Minibinder variants against an Rrf2 family regulator

A histidine on one of the target's helices lay at the center of the binding site, offering a ring that can both stack against other side chains and form hydrogen bonds. The target was an Rrf2 family transcriptional regulator from Acetobacteraceae, and the binder was a helical miniprotein of 63 residues.

Target sequence: MRLLASTDFALRILLKLGEDPARQLSTEELSAGIGVPRNHVQKIVQYLATAGLVRTQRGARGGVTLARPASEIRIGAVVRRLEAGQALVECFRADGGACCFSPTCRLAGTLGDAREAFMAVLDRTSLAACLTPLQHFVDDGPL

Starting binder sequence: SSEAAFRRAFRAAYRAARARYPPGERNDAYNEFMDLFRRRLPGADDDDVYFRAMNLFYEEWDQ

Predicted structure:
Amino acid sequence: MRLLASTDFALRILLKLGEDPARQLSTEELSAGIGVPRNHVQKIVQYLATAGLVRTQRGARGGVTLARPASEIRIGAVVRRLEAGQALVECFRADGGACCFSPTCRLAGTLGDAREAFMAVLDRTSLAACLTPLQHFVDDGPL
Amino acid sequence: SSEAAFRRAFRAAYRAARARYPPGERNDAYNEFMDLFRRRLPGADDDDVYFRAMNLFYEEWDQ
């Protein structure tokens, strides 16, 4: 199972904003911080704002912040939204695909259960649980 | 169909960017790709179309 690039970039943006939630970041700062082209960041930020996950401020000194506390943002909710319309196998497609086993396939049921198990982990995981504490340089001890 | 139009615009823009940029210049290649794709496909800025083209570009480029 493989996440889309748009999902990956969206999660990186949310993690970056969560590191210091009081600080507004420009799309330029986000682009530099996560290694994603600025026009992607702009488009994904616009999408996340529409979803109520980030807040944007207009103007030349505009910036982006989380719209909700990181503890209230579920990773699974973000992934479900951005992965909408992706089928794990052909028979999960909206058109039913071309699978000759589709009406009676027990494997499709098992794969559906596996996908929901994957999503269940993400659904119970908050953005806050994924944040790395501000790191200090660790003393090397013997050195 | 709209699907066929998407596929034609994507392939033409991707081929052009692939011919001009080495694998290590992905961001520059993407910028050229998206500029060409937007010229070839009305509605390329719609979110569904934009994200689909972006996701497919990164999938193809990294292979």
């Amino acid at each position: 199972m493989r996440l889309l690039a748009s999902t990956d970039f969206a999660l990186r943006i949310l993690l970056k904003l969560g590191e210091d939630p009081a600080r507004q970041l420009s799309t330029e700062e986000l682009s530099a911080g996560i290694g994603v082209p600025r026009n992607h960041v702009q488009k994904i930020v616009q999408y996340l704002a529409t979803a109520g996950l980030v807040r944007t401020q207009r103007g030349a000194r505009g910036g982006v912040t989380l719209a909700r506390p990181a503890s209230e943002i579920r990773i699974g909710a973000v992934v479900r939204r951005l992965e909408a319309g992706q089928a794990l196998v052909e028979c999960f497609r909206a058109d039913g695909g071309a699978c000759c086993f589709s009406p009676t396939c027990r494997l499709a049921g098992t794969l559906g259960d596996a996908r929901e198990a994957f999503m269940a982990v993400l659904d119970r995981t908050s953005l806050a649980a994924c944040l790395t504490p501000l790191q200090h340089f660790v003393d090397d001890g013997p050195l | 169909s709209s699907e066929a139009a998407f596929r034609r615009a994507f392939r033409a823009a991707y081929r052009a960017a692939r011919a001009r940029y080495p694998p290590g210049e992905r961001n520059d290649a993407y910028n050229e790709f998206m500029d060409l794709f937007r010229r070839r496909l009305p509605g390329a800025d719609d979110d569904d179309v934009y994200f689909r083209a972006m996701n497919l570009f990164y999938e193809e480029w990294d292979q």

All structures were models, and each gain or loss of binding was computed, not measured.

That histidine, H40, was met by the binder's Y30 from helix 2 and by its Y50, M54 and Y58 from helix 3. Nearby, the binder's D45 and D47 engaged target K43, and its N27 rested on target P37. Each variant was made from the best design so far, called the template, and compared with it.

Variant 1. The change was Y50T, in the binder's helix 3, where the tyrosine had hydrogen-bonded to target H40 and lain against H40 and K43. It was predicted to be harmful. The binder could no longer be placed reliably on the target. Threonine has a hydroxyl too, but its short side chain probably could neither reach as far nor cover the same surface.

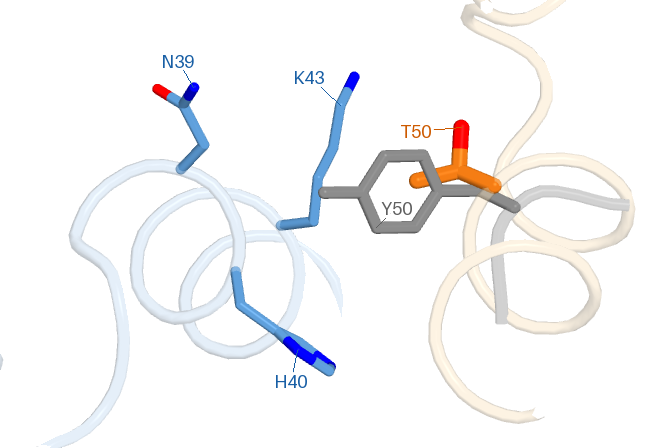
Y50T near target N39, H40 and K43, with the old side chain in gray, the new one in orange and target residues in blue. In every panel, a dashed line is a polar contact in that particular model; only those that persist from model to model count as bonds in the text.

Variant 2. Y50R put a long, positively charged side chain in place of the same tyrosine beside target H40 and K43. This variant was predicted to bind worse, and its position on the target was uncertain. Arginine has the reach, but it lacks the aromatic ring and may also have been repelled by K43.

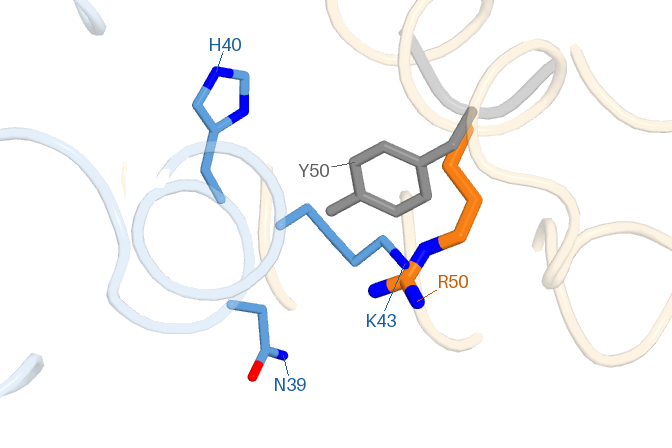
Y50R with target residues N39, H40 and K43.

Variant 3. With Y50S, the ring that had touched target H40 and K43 gave way to a small polar group. The computed effect was unfavorable, and no dependable bound arrangement emerged. As with threonine, a hydroxyl held close to the backbone seemed a poor substitute for one at the tip of a ring.

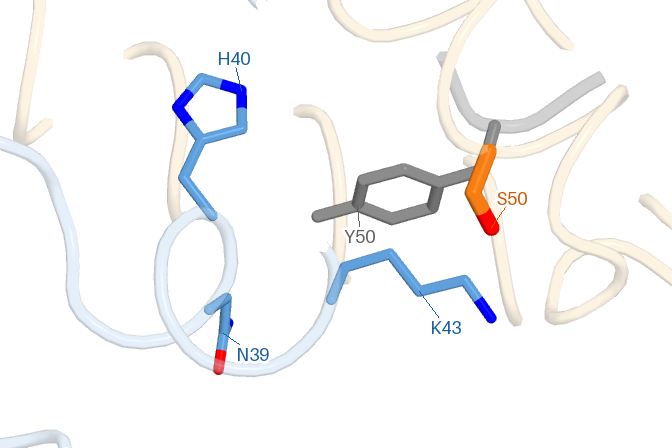
Y50S beside the target's N39, H40 and K43.

Variant 4. N55L replaced a helix 3 asparagine that had touched target L4 and hydrogen-bonded to the backbone of A5 and S6, as well as to the S6 side chain. The change was predicted to be harmful, leaving the binding geometry unresolved. Leucine is similar in size but its side chain cannot form hydrogen bonds, so those polar target groups would probably have been covered without a partner.

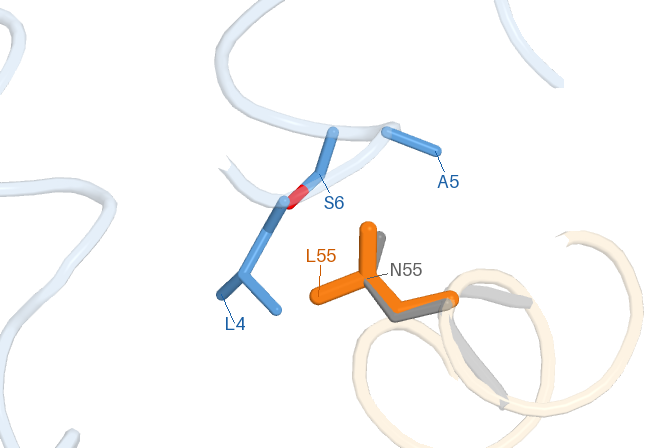
N55L, laid onto the earlier design's pose, with target L4, A5 and S6.

Variant 5. Further along helix 3, Y58K exchanged a tyrosine that had nestled against target A5, F9 and H40 and hydrogen-bonded to H40. Binding was predicted to be worse, with no trustworthy model of the complex. A flexible, charged lysine was probably ill suited to a largely nonpolar patch that a flat ring had covered.

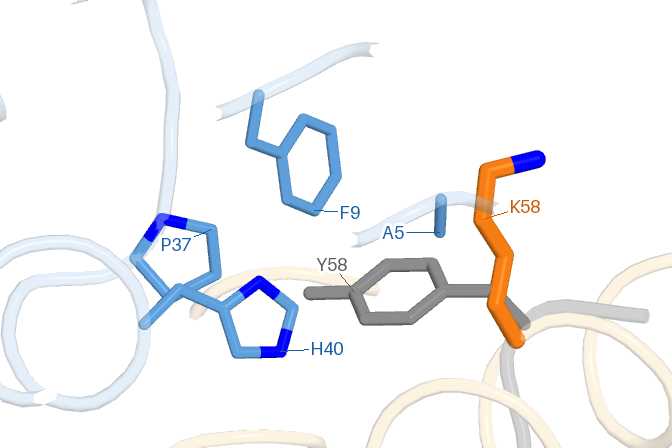
Y58K among target residues A5, F9, P37 and H40.

Variant 6. F51R altered the helix 3 phenylalanine that had rested on target K43, I44 and Y47. It was computed to be unfavorable, and the binder found no well-defined placement. The likely costs were the loss of the ring's nonpolar contact and the arrival of a positive charge next to K43. The starting design remained the template.

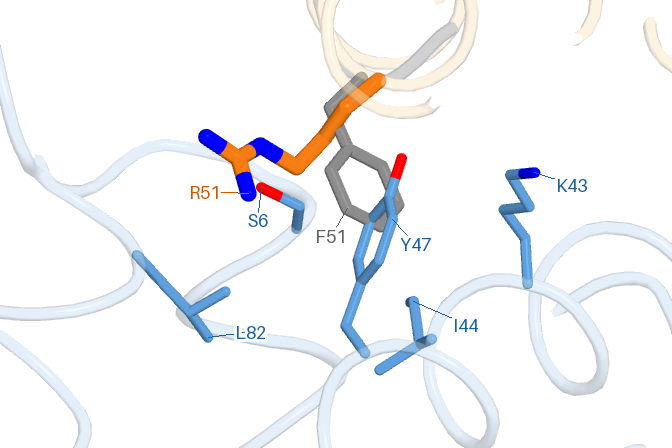
F51R with target S6, K43, I44, Y47 and L82.

Variant 7. D48P introduced proline near the start of the binder's helix 3, where the aspartate had made no lasting contact with the target. This variant was predicted to bind better and became the template. The proline also stayed clear of the target, but the binder's F51 gained contact with target S6, and its M54 with target I44. Proline is often well accommodated in the first turn of a helix, and here it may have stiffened the backbone and helped seat the residues that followed.

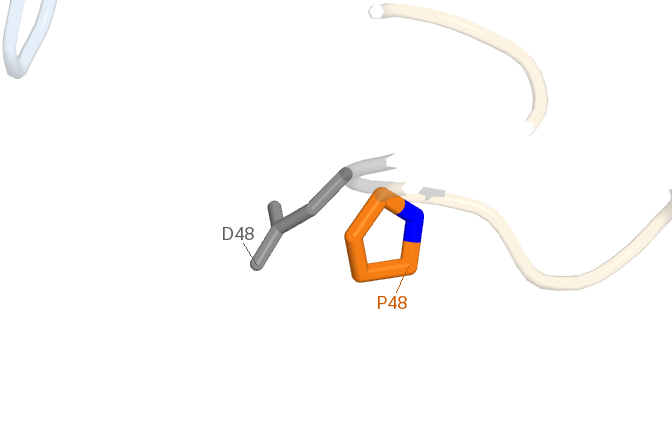
D48P, with no target residue close enough to be drawn.

Variant 8. At the next binder position, V49T swapped a valine with no steady target contact for a polar residue of similar shape. The change was predicted to be helpful and was carried forward with P48. T49 made no steady contact either, but the neighboring Y50 now leaned on target N39. The binder's R26 also came close to target R12, a pairing of like charges. A small shift in the binder's own packing may have been responsible, though the contacts did not establish a cause.

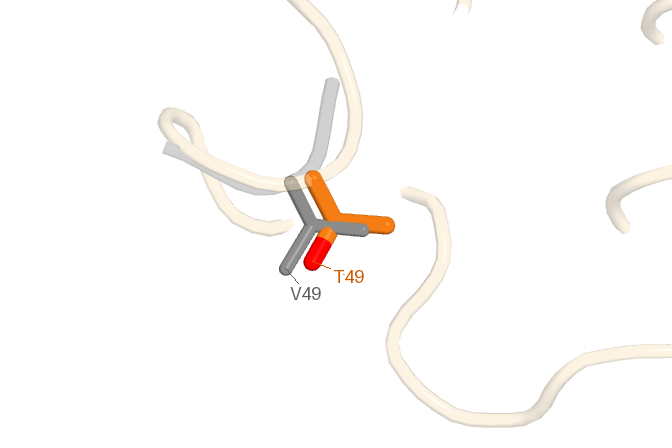
V49T, shown without target residues because none lay near enough.

Variant 9. D46G lay in the binder loop leading into helix 3, at an aspartate with no persistent target contact. It was computed to be unfavorable and was dropped. Glycine added no contact, while the binder's Y30 lost touch with target P37 and its Y50 with target N39; R26 also moved away from target R12. An aspartate just before a helix can cap it, so glycine may have loosened the junction that positioned the binding face.

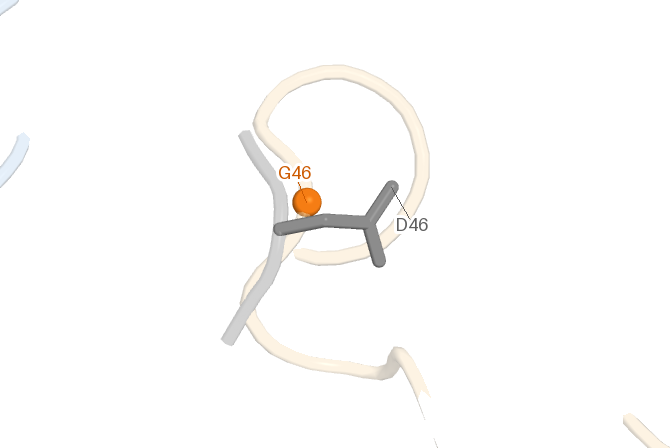
D46G, with no target residue near enough to appear.

Variant 10. R38D reversed the charge of an arginine in the binder's helix 2 that had only grazed target N39. The variant was predicted to bind far worse, and its docking was uncertain. So faint a contact did not explain so large a loss. The arginine may have mattered to the binder's own structure or charge balance.

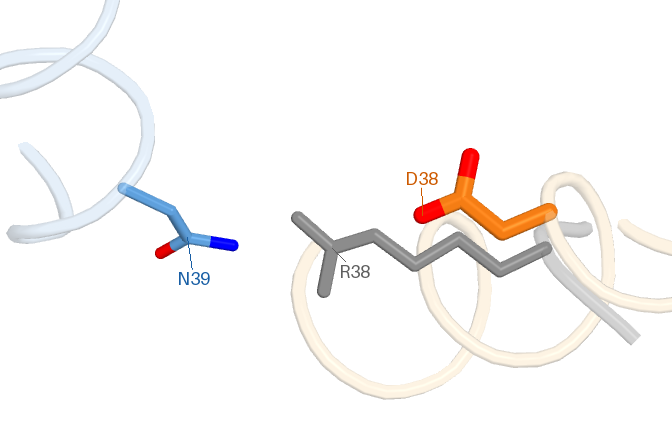
R38D next to target N39.

Variant 11. Y50M returned to the central tyrosine, which in this template lay against target N39, H40 and K43 and hydrogen-bonded to the H40 side chain and the backbone of N39 and H40. The change was predicted to be very harmful. No reliable complex was obtained. Methionine offers nonpolar bulk, but it presumably could not replace a rigid ring carrying a hydrogen-bonding tip.

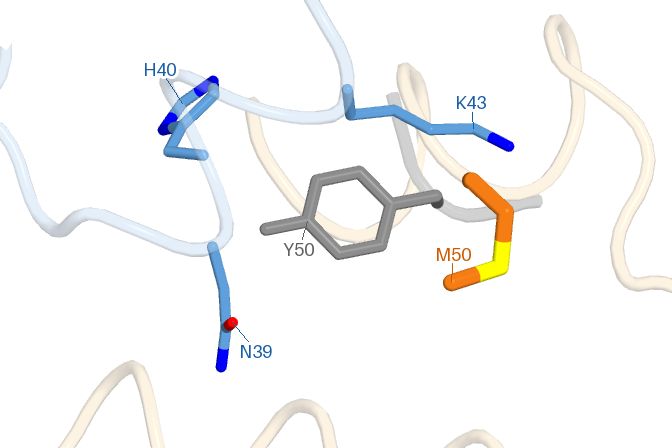
Y50M with the target's N39, H40 and K43.

Variant 12. N55R placed arginine at the binder position that had touched target L4 and hydrogen-bonded to A5 and S6. The result was computed to be strongly unfavorable, without a credible bound position. Arginine can donate hydrogen bonds, but it was probably too long for this close approach to the target backbone. Together with leucine, it suggested that the spot called for both compact size and polarity.

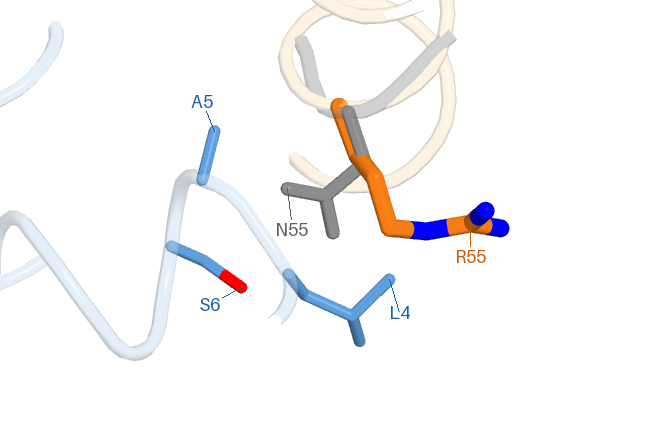
N55R, superimposed on the earlier design's pose, with target L4, A5 and S6.

Variant 13. R38L made the binder residue that had brushed target N39 nonpolar. Much worse binding was predicted, and the binder's placement was again in doubt. Since both an acidic and a neutral replacement had fared badly, losing the arginine seemed a likelier cause than any one substitute, although its role was not evident from the interface.

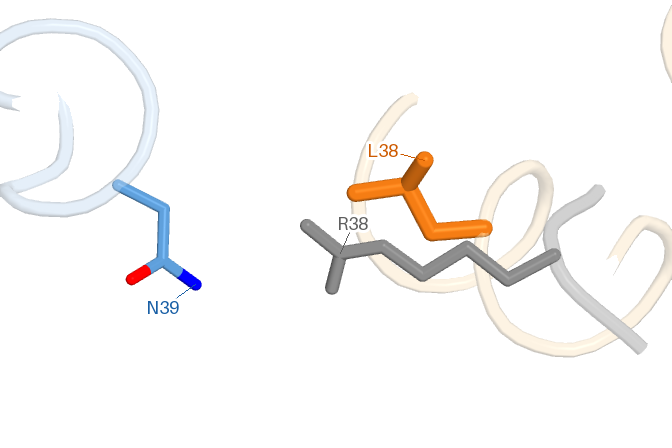
R38L alongside target N39.

Variant 14. F51L kept a nonpolar side chain where the binder's phenylalanine now touched target S6, K43, I44 and Y47. It was predicted to be very harmful, yielding no convincing arrangement of the two proteins. Hydrophobicity alone was apparently insufficient. Leucine and arginine both lack the broad aromatic face that probably filled this part of the site.

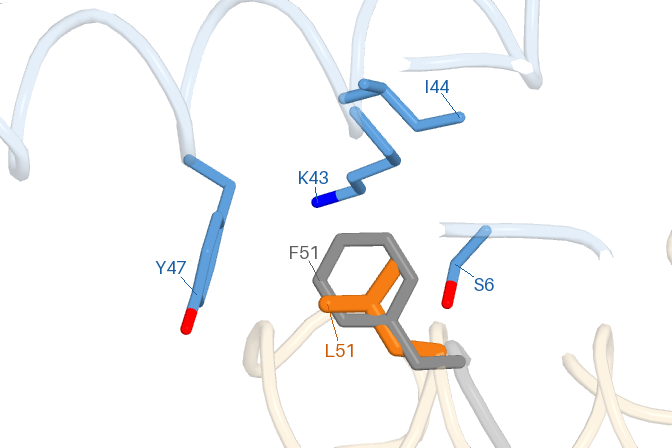
F51L among target S6, K43, I44 and Y47.

Variant 15. Y50F removed only the hydroxyl from the binder tyrosine that hydrogen-bonded to target N39 and H40 and lay along K43. This variant was predicted to bind much worse, and it could not be docked with any certainty. Because the ring was retained, the comparison pointed to the hydroxyl and its hydrogen bonds as an important part of the tyrosine's contribution.

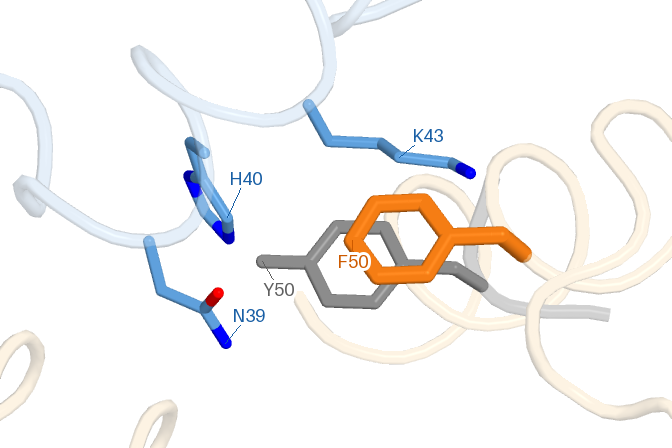
Y50F facing target N39, H40 and K43.

Variant 16. Y50H offered a smaller, polar ring in place of the tyrosine set against target N39, H40 and K43. The computed outcome was strongly unfavorable, with the mode of binding left unclear. Histidine can stack and form hydrogen bonds, but its nitrogens do not extend as far as the tyrosine hydroxyl. All the replacements tried here were consistent with a need for both the ring and a precisely placed polar tip.

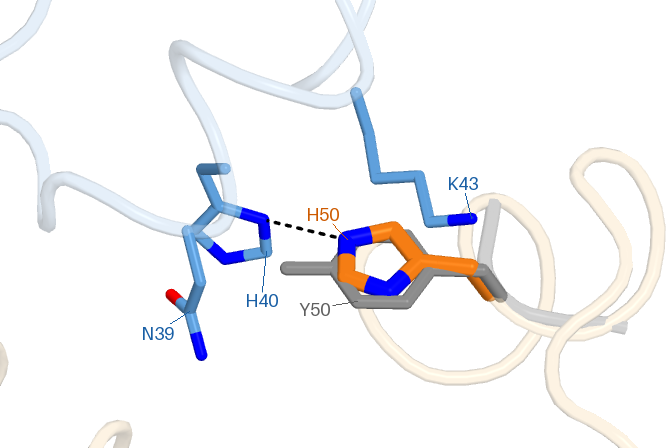
Y50H with target residues N39, H40 and K43.

Variant 17. Y30W enlarged an aromatic residue in the binder's helix 2 that, in this template, rested against target P37 and H40. The change was predicted to be very helpful, and the variant became the template. Tryptophan kept both contacts and added a hydrogen bond to target N39, while the binder's F51 lost contact with target Y47. The broader ring probably covered the proline and histidine more fully, with its indole NH supplying the new bond.

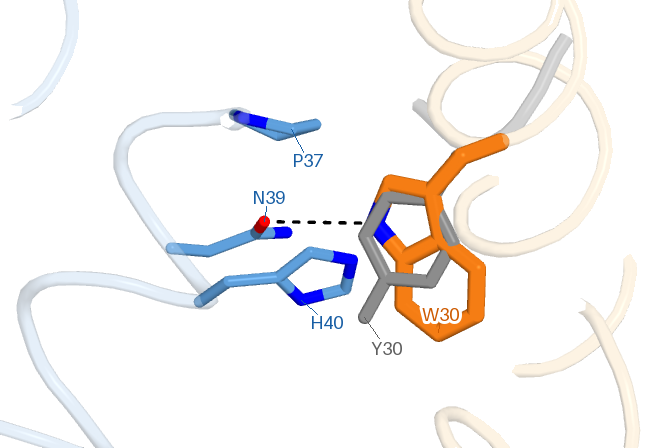
Y30W against target P37, N39 and H40.

Variant 18. R26Q removed the charge from a helix 2 arginine of the binder that sat near the likewise positive R12 of the target. It was predicted to be harmless, with binding about the same, and the template kept R26. The glutamine made no lasting target contact. Any repulsion between the arginines had probably been weak, perhaps because flexible side chains at the rim are screened by water.

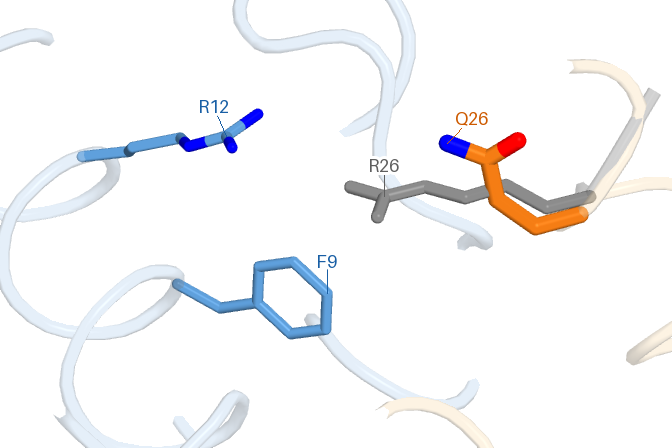
R26Q near target F9 and R12.

The best design overall was variant 17, which carried Y30W, D48P and V49T. It was predicted to bind far better than the starting design, and its interface was modelled with confidence.

Final binder sequence: SSEAAFRRAFRAAYRAARARYPPGERNDAWNEFMDLFRRRLPGADDDPTYFRAMNLFYEEWDQ

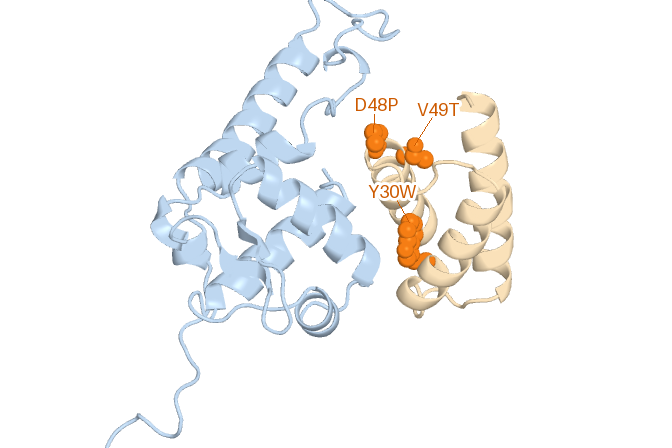
The whole final complex, with the target in pale blue, the binder in pale orange and the side chains that differ from the start as orange spheres.

The predictions favored a binder that surrounded target H40 with aromatic side chains able to form hydrogen bonds. That meant tryptophan at binder position 30, covering target P37 and bonding to N39; tyrosine at 50, bonding to N39 and H40; and tyrosine at 58, spanning A5, F9 and H40. They also favored phenylalanine at 51, against target S6, K43 and I44, and a compact asparagine at 55 for the target backbone at A5 and S6.

The binder's M54 filled the space among target S6, F9, H40 and I44, its N27 met target G35 and P37, and its D45 backbone and D47 side chain held target K43, the latter through a salt bridge. None of these was varied, so their importance was inferred from contacts alone.

Away from the main contacts, the models preferred proline at binder position 48 and threonine at 49, with D46 and R38 retained, while arginine and glutamine served about equally at 26. They argued against replacing Y50, even with phenylalanine, against giving up the rings at 51 and 58, against a nonpolar or long side chain at 55, and against glycine at 46, just before helix 3.